# Variants of a minibinder against a metal dependent phosphohydrolase

The target is a metal dependent phosphohydrolase from Nitrosomonadales: MAFLTTFTGRKVDYANPQPDQINIIDIATALSRECRYAGHASHFYSVAQHSVLCSRIALPEFAIEVLLHDAAEAYLKDIPSPLKAMLPDYKLLEERFDQAVRVHFGLPEQPSPAVKEADNILLVTEIRDLFGGRVLHKTPIAAEPMSDRIWPLSPETAKDQFMDRFNFLSR

The starting binder has 80 residues: SRFFKLFKDAYNFDEFFELLEKEDPELFKKLIDYNFKKGKTQFLIELDDLYYFFKDGQITEEELEKRFDEIMEKFEKKVQ

Here is the predicted structure of the unmutated complex.
């Protein structure tokens, strides 16, 4: 028996997540409090802010899918890739939650290429801006960073930004 | 710039963009085309970050206006 009681009071079944258990307020709340990079960036930087910035890179027709591409992390957390690779059961849960999210919001069953394209641009930009001059030794990514600097937001403001973006795109 | 009041007083950043479209459709079209056809420099993201950075209490209204005007001048020069 593996349930999460969410911010809105919903019960989410980790063993078999259902689309009707998914809620945007739970997602915005959790993602705005979820650190990117396991909390090792120079300042707090949320998955919610990351998601909004990605959605603005994508063409409008993909923006809502891109905004929600990390929504499963509202339930499963943002796990670093090296750790995730050691946790095959987590990968299976991530796939199940991603599908429940996609069904709930009416998104394509398979991720559009726009998701990875936006995510790669933000990754190189975040590495440039959010590590205080620390050099990260990562595999090169074939993307150019944004020209604009990222300014990390508080959790409360990042939640507002995420909800504003979602509400605009869902009209 | 002439659009700063619209920027500051919008309920959210996306509403500012709808208001800009109504006030100057030619500039709006150039902004959309530049951001999506050029792909690399996104004035939309710069303005979005600035808007919420102000709402987060991290800068004053005076600094907001200064940065907004700088961003809009840079954009207008690029799309002439």
């Amino acid at each position: 028996m593996a349930f999460l009681t969410t911010f809105t009071g919903r019960k989410v079944d980790y063993a078999n997540p259902q689309p009707d258990q998914i809620n945007i307020i739970d997602i915005a709340t959790a993602l705005s409090r979820e650190c990117r990079y396991a909390g090792h960036a120079s300042h707090f930087y949320s998955v919610a802010q990351h998601s909004v910035l990605c959605s603005r890179i994508a063409l409008p027709e993909f923006a809502i899918e891109v905004l929600l591409h990390d929504a499963a992390e509202a339930y499963l957390k943002d796990i670093p890739s090296p750790l995730k690779a050691m946790l095959p059961d987590y990968k299976l849960l991530e796939e199940r939650f991603d599908q429940a999210v996609r069904v709930h919001f009416g998104l394509p069953e398979q991720p559009s290429p726009a998701v990875k394209e936006a995510d790669n641009i933000l990754l190189v930009t975040e590495i440039r801006d959010l590590f205080g001059g620390r050099v990260l030794h990562k595999t090169p990514i074939a993307a150019e960073p944004m020209s604009d600097r990222i300014w990390p937001l508080s959790p409360e403001t990042a939640k507002d930004q995420f909800m504003d973006r979602f509400n605009f795109l869902s009209r | 710039s002439r659009f700063f009041k619209l920027f500051k007083d919008a309920y959210n950043f996306d509403e500012f963009f709808e208001l800009l479209e109504k006030e100057d459709p030619e500039l709006f079209k150039k902004l959309i085309d530049y951001n999506f056809k050029k792909g690399k420099t996104q004035f939309l993201i710069e303005l979005d970050d600035l808007y919420y950075f102000f709402k987060d209490g991290q800068i004053t209204e005076e600094e907001l206006e200064k940065r907004f005007d700088e961003i809009m001048e840079k954009f207008e020069k690029k799309v002439q």

On the target, the site joins a helix carrying L53, R56 and I57, a loop running from M146 to S154, and a second helix bearing T157, D164, R165 and F168. The binder lays its fourth helix across this mix of greasy and charged side chains, with its second helix reaching the arginines.

Nothing here has been measured, and every structure and outcome is a computed prediction. Each round mutates the best design so far, which we call the template.

## Round 1: D14L+D56T

D14L+D56T is flagged for a large predicted loss of affinity. In the template, binder D14 forms salt bridges with target R56 and R165, while binder D56 hydrogen bonds to target S154 and T157. The variant cannot be placed reliably on the target. Losing either carboxylate could be responsible, and the starting design remains the template.

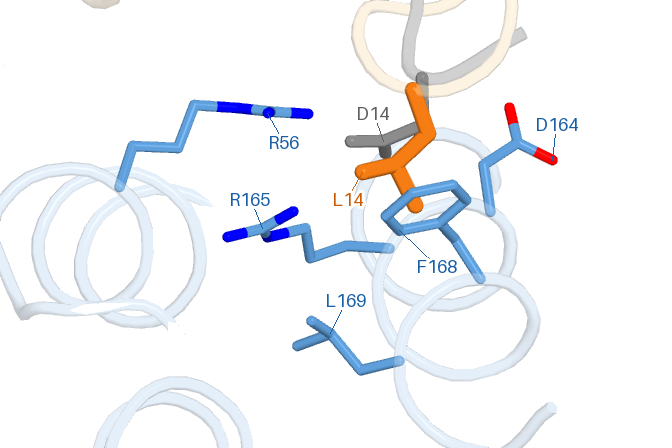
D14L laid onto the earlier pose, with the old side chain gray, the new one orange, and target residues including R56, R165 and F168 blue. Throughout, dashed lines are the polar contacts of just the one model drawn; a bond that most other predictions lack is treated as absent in the text.

## Round 2: D56L

Carrying D56L, the modelled complex appears far less stable than the template. The aspartate, on the binder's fourth helix, hydrogen bonds to the backbone of target S154 and the hydroxyls of S154 and T157. Leucine can make none of these bonds, which probably explains why no convincing binding mode emerges. D56 stays.

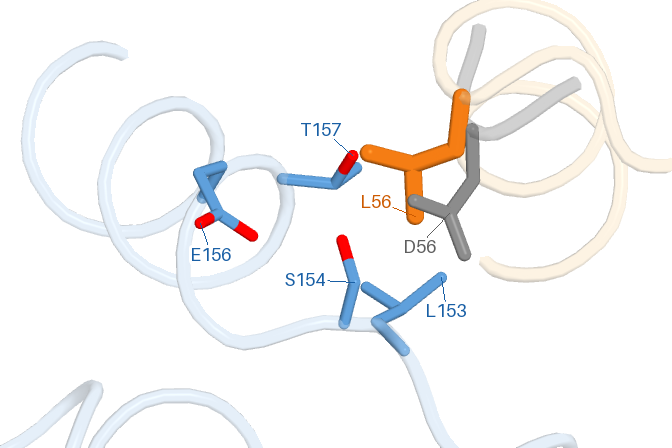
D56L laid onto the earlier pose, beside target L153, S154 and T157.

## Round 3: T41Y

With T41Y introduced, predicted affinity holds about steady. This position, in the loop before the binder's fourth helix, gives up a hydrogen bond to target S147 and rests against target I57 instead, while binder I45 picks up target L53. The added packing may simply offset the lost bond. The template is unchanged.

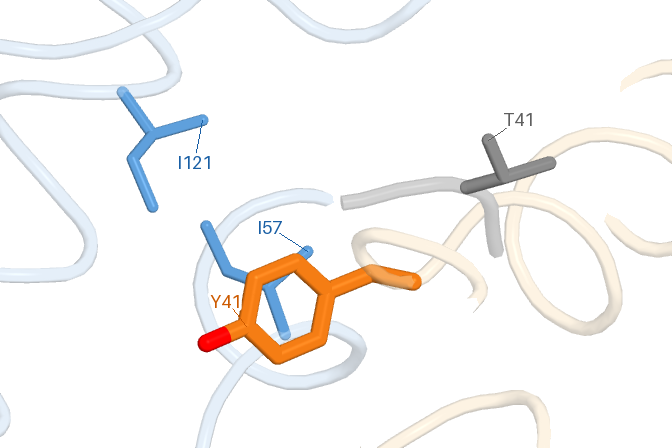
T41Y with target I57 and I121, the old binder laid onto the new pose.

## Round 4: K40G+T41G

For the K40G+T41G variant, binding is predicted to improve greatly. Binder K40 loses its contact with target E144, and the two glycines only graze target I57 and R56. Target S147, formerly bonded to binder T41, now hydrogen bonds to binder Q42. Glycine allows backbone angles that other residues resist, so the loop may settle more comfortably, though this round cannot divide the credit. The double mutant becomes the template.

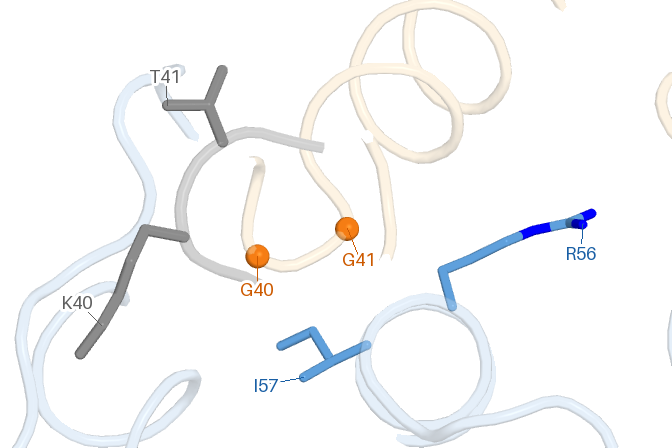
K40G+T41G near target R56 and I57, the old binder laid onto the new pose.

## Round 5: G41S

After G41S, computed affinity is much lower. The serine finds no lasting partner, and binder Q42 loses its bond to target S147. Contacts gained by binder D48 and Q58 evidently do not compensate. Since threonine and tyrosine fare alike here and even serine falls well short of glycine, the loop probably needs backbone freedom at this position. G41 stays.

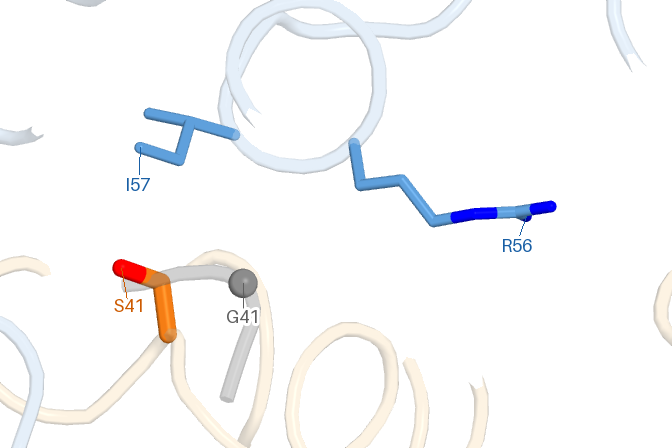
G41S beside target R56 and I57.

## Round 6: E18S

E18S registers as making little difference to predicted affinity. The glutamate, on the binder's second helix, lies against target F168 and pairs with target R171, whereas serine holds neither. An exposed salt bridge often earns little more than it costs in lost hydration, which may be the case here. The template keeps E18.

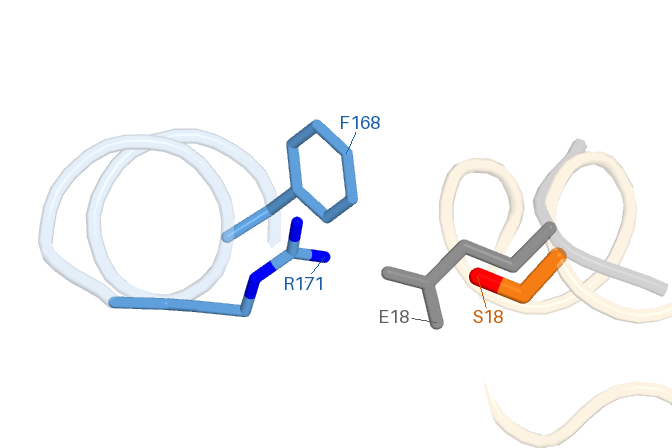
E18S with target F168 and R171.

## Round 7: Q42W+I45Y

Carrying Q42W+I45Y, the complex is predicted to be much less stable. Binder W42 loses the glutamine's bond to target S147, and binder Y45 keeps target R56 but lets go of I57 and M146. The whole binder shifts: its D14 leaves target R56 and R165 for R171, and its D49 pairs with R56 instead. One or both rings are probably too bulky for the original fit, and neither is kept.

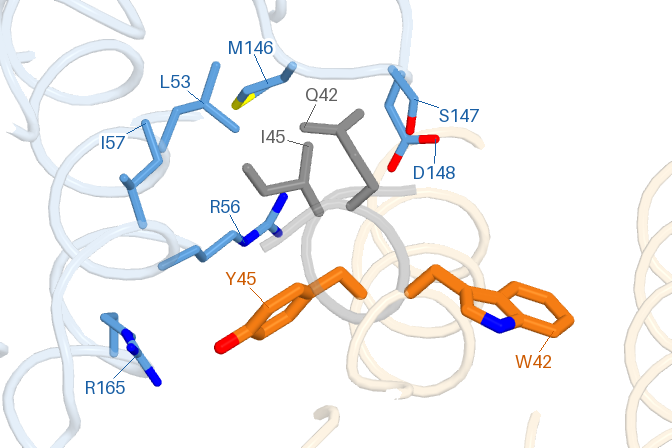
Q42W+I45Y among target residues including R56, I57, M146 and S147.

## Round 8: F13W

With F13W introduced, modelled affinity falls sharply. Binder F13, on the second helix, leans on target R56, the same arginine that binder D14 and D48 engage. With tryptophan there is no trustworthy pose to inspect, but the larger ring may crowd this cluster. F13 stays.

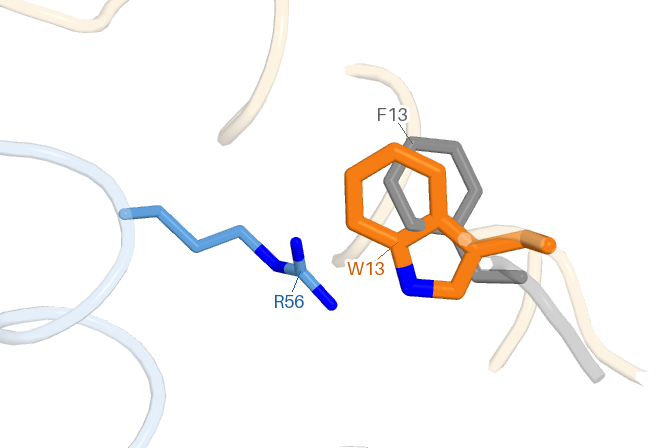
F13W next to target R56.

## Round 9: N12S

For the N12S variant, binding is expected to improve. This loop residue, just ahead of the binder's second helix, touches target D164 both before and after, so the contacts do not explain the gain. S12 joins the template.

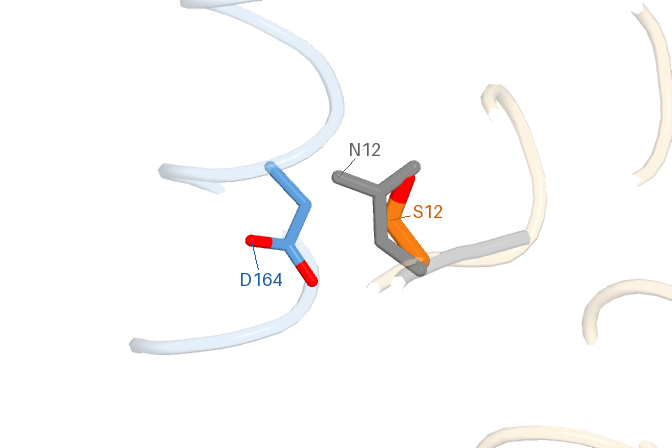
N12S beside target D164.

## Round 10: D49Q

After D49Q, predicted affinity is much higher. The aspartate, on the binder's fourth helix, only brushes the target. Glutamine settles against target L53 and W151 and hydrogen bonds to target D148 and the backbone of R149 and W151. Binder I45 also reaches target L53. A neutral amide probably suits this loop because it can donate hydrogen bonds and brings no negative charge near D148. The mutation is carried forward.

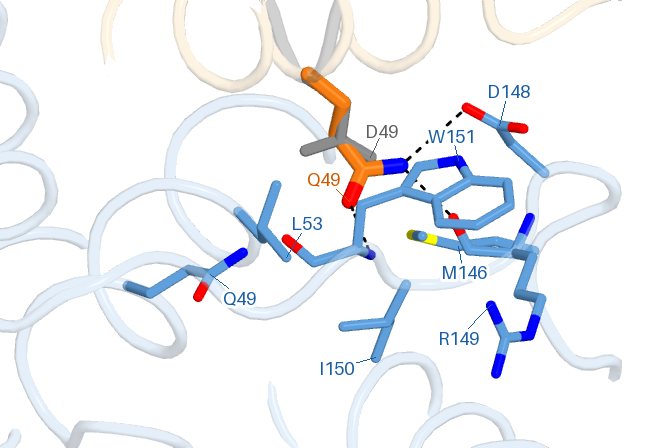
Binder D49Q with target residues including L53, D148, R149 and W151.

## Round 11: S12Y

S12Y comes up as roughly neutral for computed affinity. The tyrosine keeps target D164, extends to target F168 and hydrogen bonds to target R171. Meanwhile binder I45 slips off target L53, and binder E46 sits close to the like charge of target D148. These changes may cancel out, and the template retains S12.

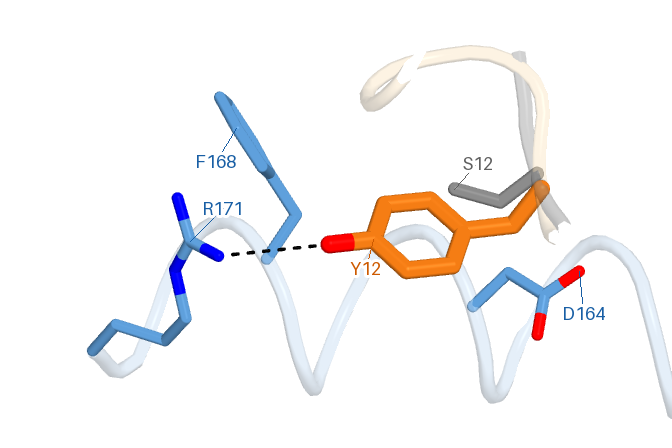
S12Y with target D164, F168 and R171.

## Round 12: F53I+K55I

Carrying F53I+K55I, the modelled complex appears about as stable as the template. Both positions lie on the binder's fourth helix. Binder I53 meets target W151 as the phenylalanine does, and binder I55 rests on target T157, which the lysine hardly reaches. Binder Q58 adds a bond to the backbone of target P152. An aromatic ring at 53 seems dispensable, at least in this pairing. Neither mutation is taken up.

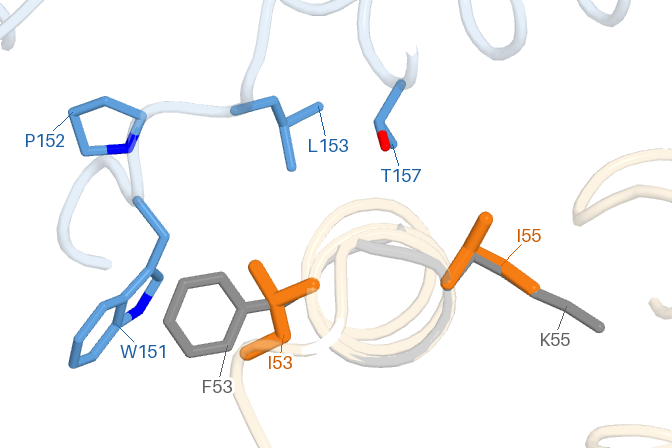
F53I+K55I with target W151, P152, L153 and T157.

## Round 13: Q49Y

With Q49Y introduced into the binder, predicted affinity drops steeply. Tyrosine lies against target I150 and W151 and still bonds to the W151 backbone, but loses the bonds to target D148 and R149. Binder Q42 also releases the backbone of target S147, and binder I45 leaves target L53. The ring is probably too large to fit without disturbing its neighbours, and the glutamine stays.

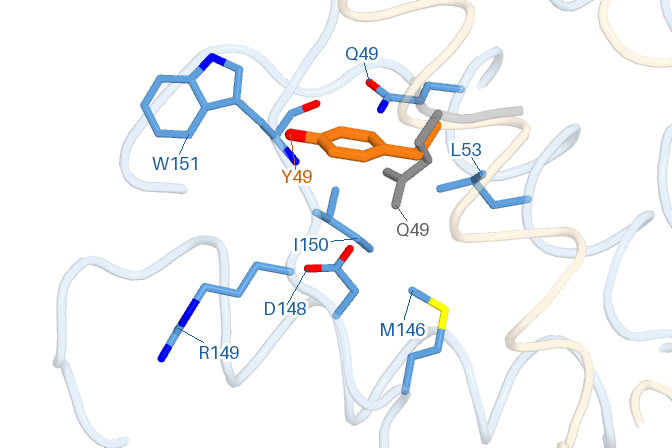
Binder Q49Y with target residues including D148, R149, I150 and W151.

## Round 14: Q49N

For the binder's Q49N variant, binding is expected to stay much the same. Asparagine keeps the contact with target W151 and the bond to its backbone, but not the glutamine's other partners. Elsewhere, binder F36 gains target I57 and A58, binder L44 gains target R56, and binder Q42 loses a bond to target S147. A modestly sized neutral amide may matter more than the full set of bonds. The template keeps glutamine.

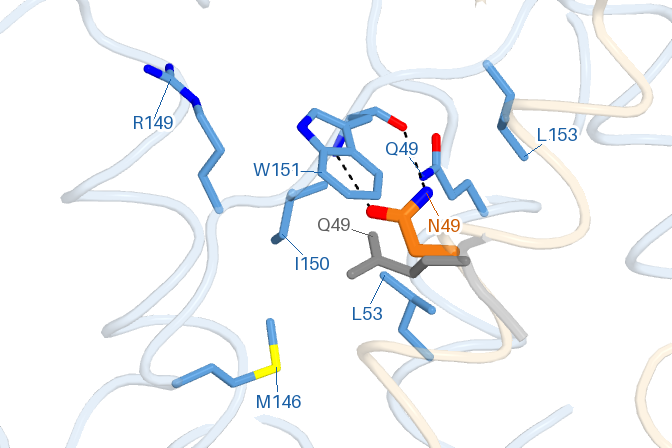
Binder Q49N with target residues including L53, R149 and W151.

## Round 15: E46L+D56N

After E46L+D56N, computed affinity is far lower. Binder L46 still touches target D148, and binder N56 preserves the hydrogen bonds to target S154 and T157, so the local contacts explain little. Further off, binder Q42 loses target M146 and the S147 backbone, and binder I45 loses target L53. The charge at binder position 56 may matter, but E46L could equally be responsible. Both are dropped.

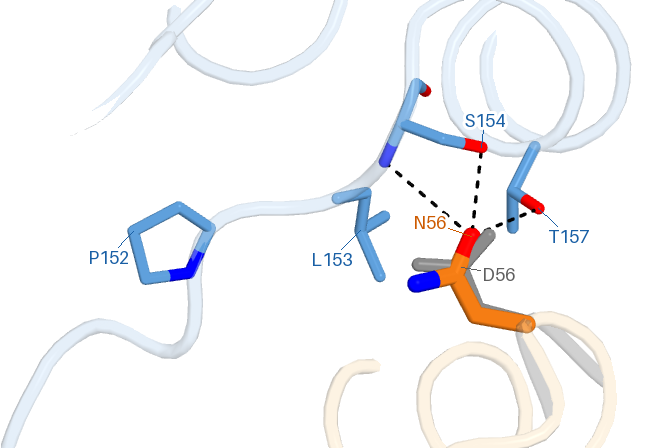
D56N with target P152, L153, S154 and T157.

## What the target wants from a binder

The best design carries N12S+K40G+T41G+D49Q and is predicted to bind far better than the start: SRFFKLFKDAYSFDEFFELLEKEDPELFKKLIDYNFKKGGGQFLIELDQLYYFFKDGQITEEELEKRFDEIMEKFEKKVQ

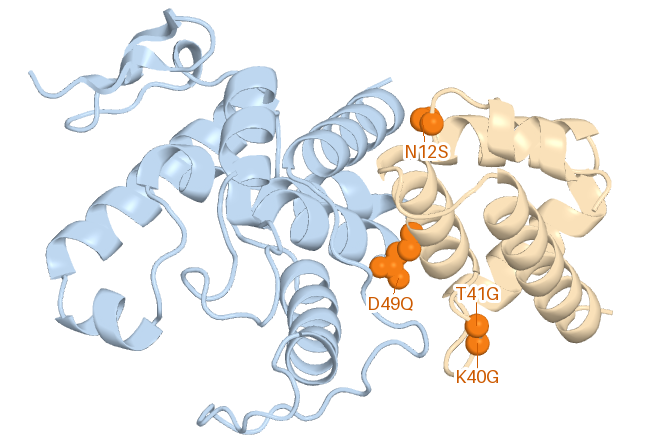
The final complex, with the target pale blue, the binder pale orange and the side chains that differ from the start as orange spheres.

Along the binder's fourth helix, the predictions favor a neutral amide at 49 facing the target backbone at W151, and an aspartate at 56 bonded to target S154 and T157. The best design also sets I45 into the hydrophobic patch of target L53, I57 and M146, and lays Y52 between target L153 and D164. Binder F13, D14 and D48 surround target R56, with D14 also reaching target R165.

In the binder's loops, the predictions favor glycine at 41, tested alongside G40, and serine or tyrosine over asparagine at 12. Position 18 tolerates serine, and 53 and 55 together tolerate isoleucine.

They disfavor tryptophan at binder position 13, serine at 41, aspartate or tyrosine at 49, and leucine at 56. D14L+D56T, Q42W+I45Y and E46L+D56N are also best avoided, although none of these pairs shows which mutation is at fault.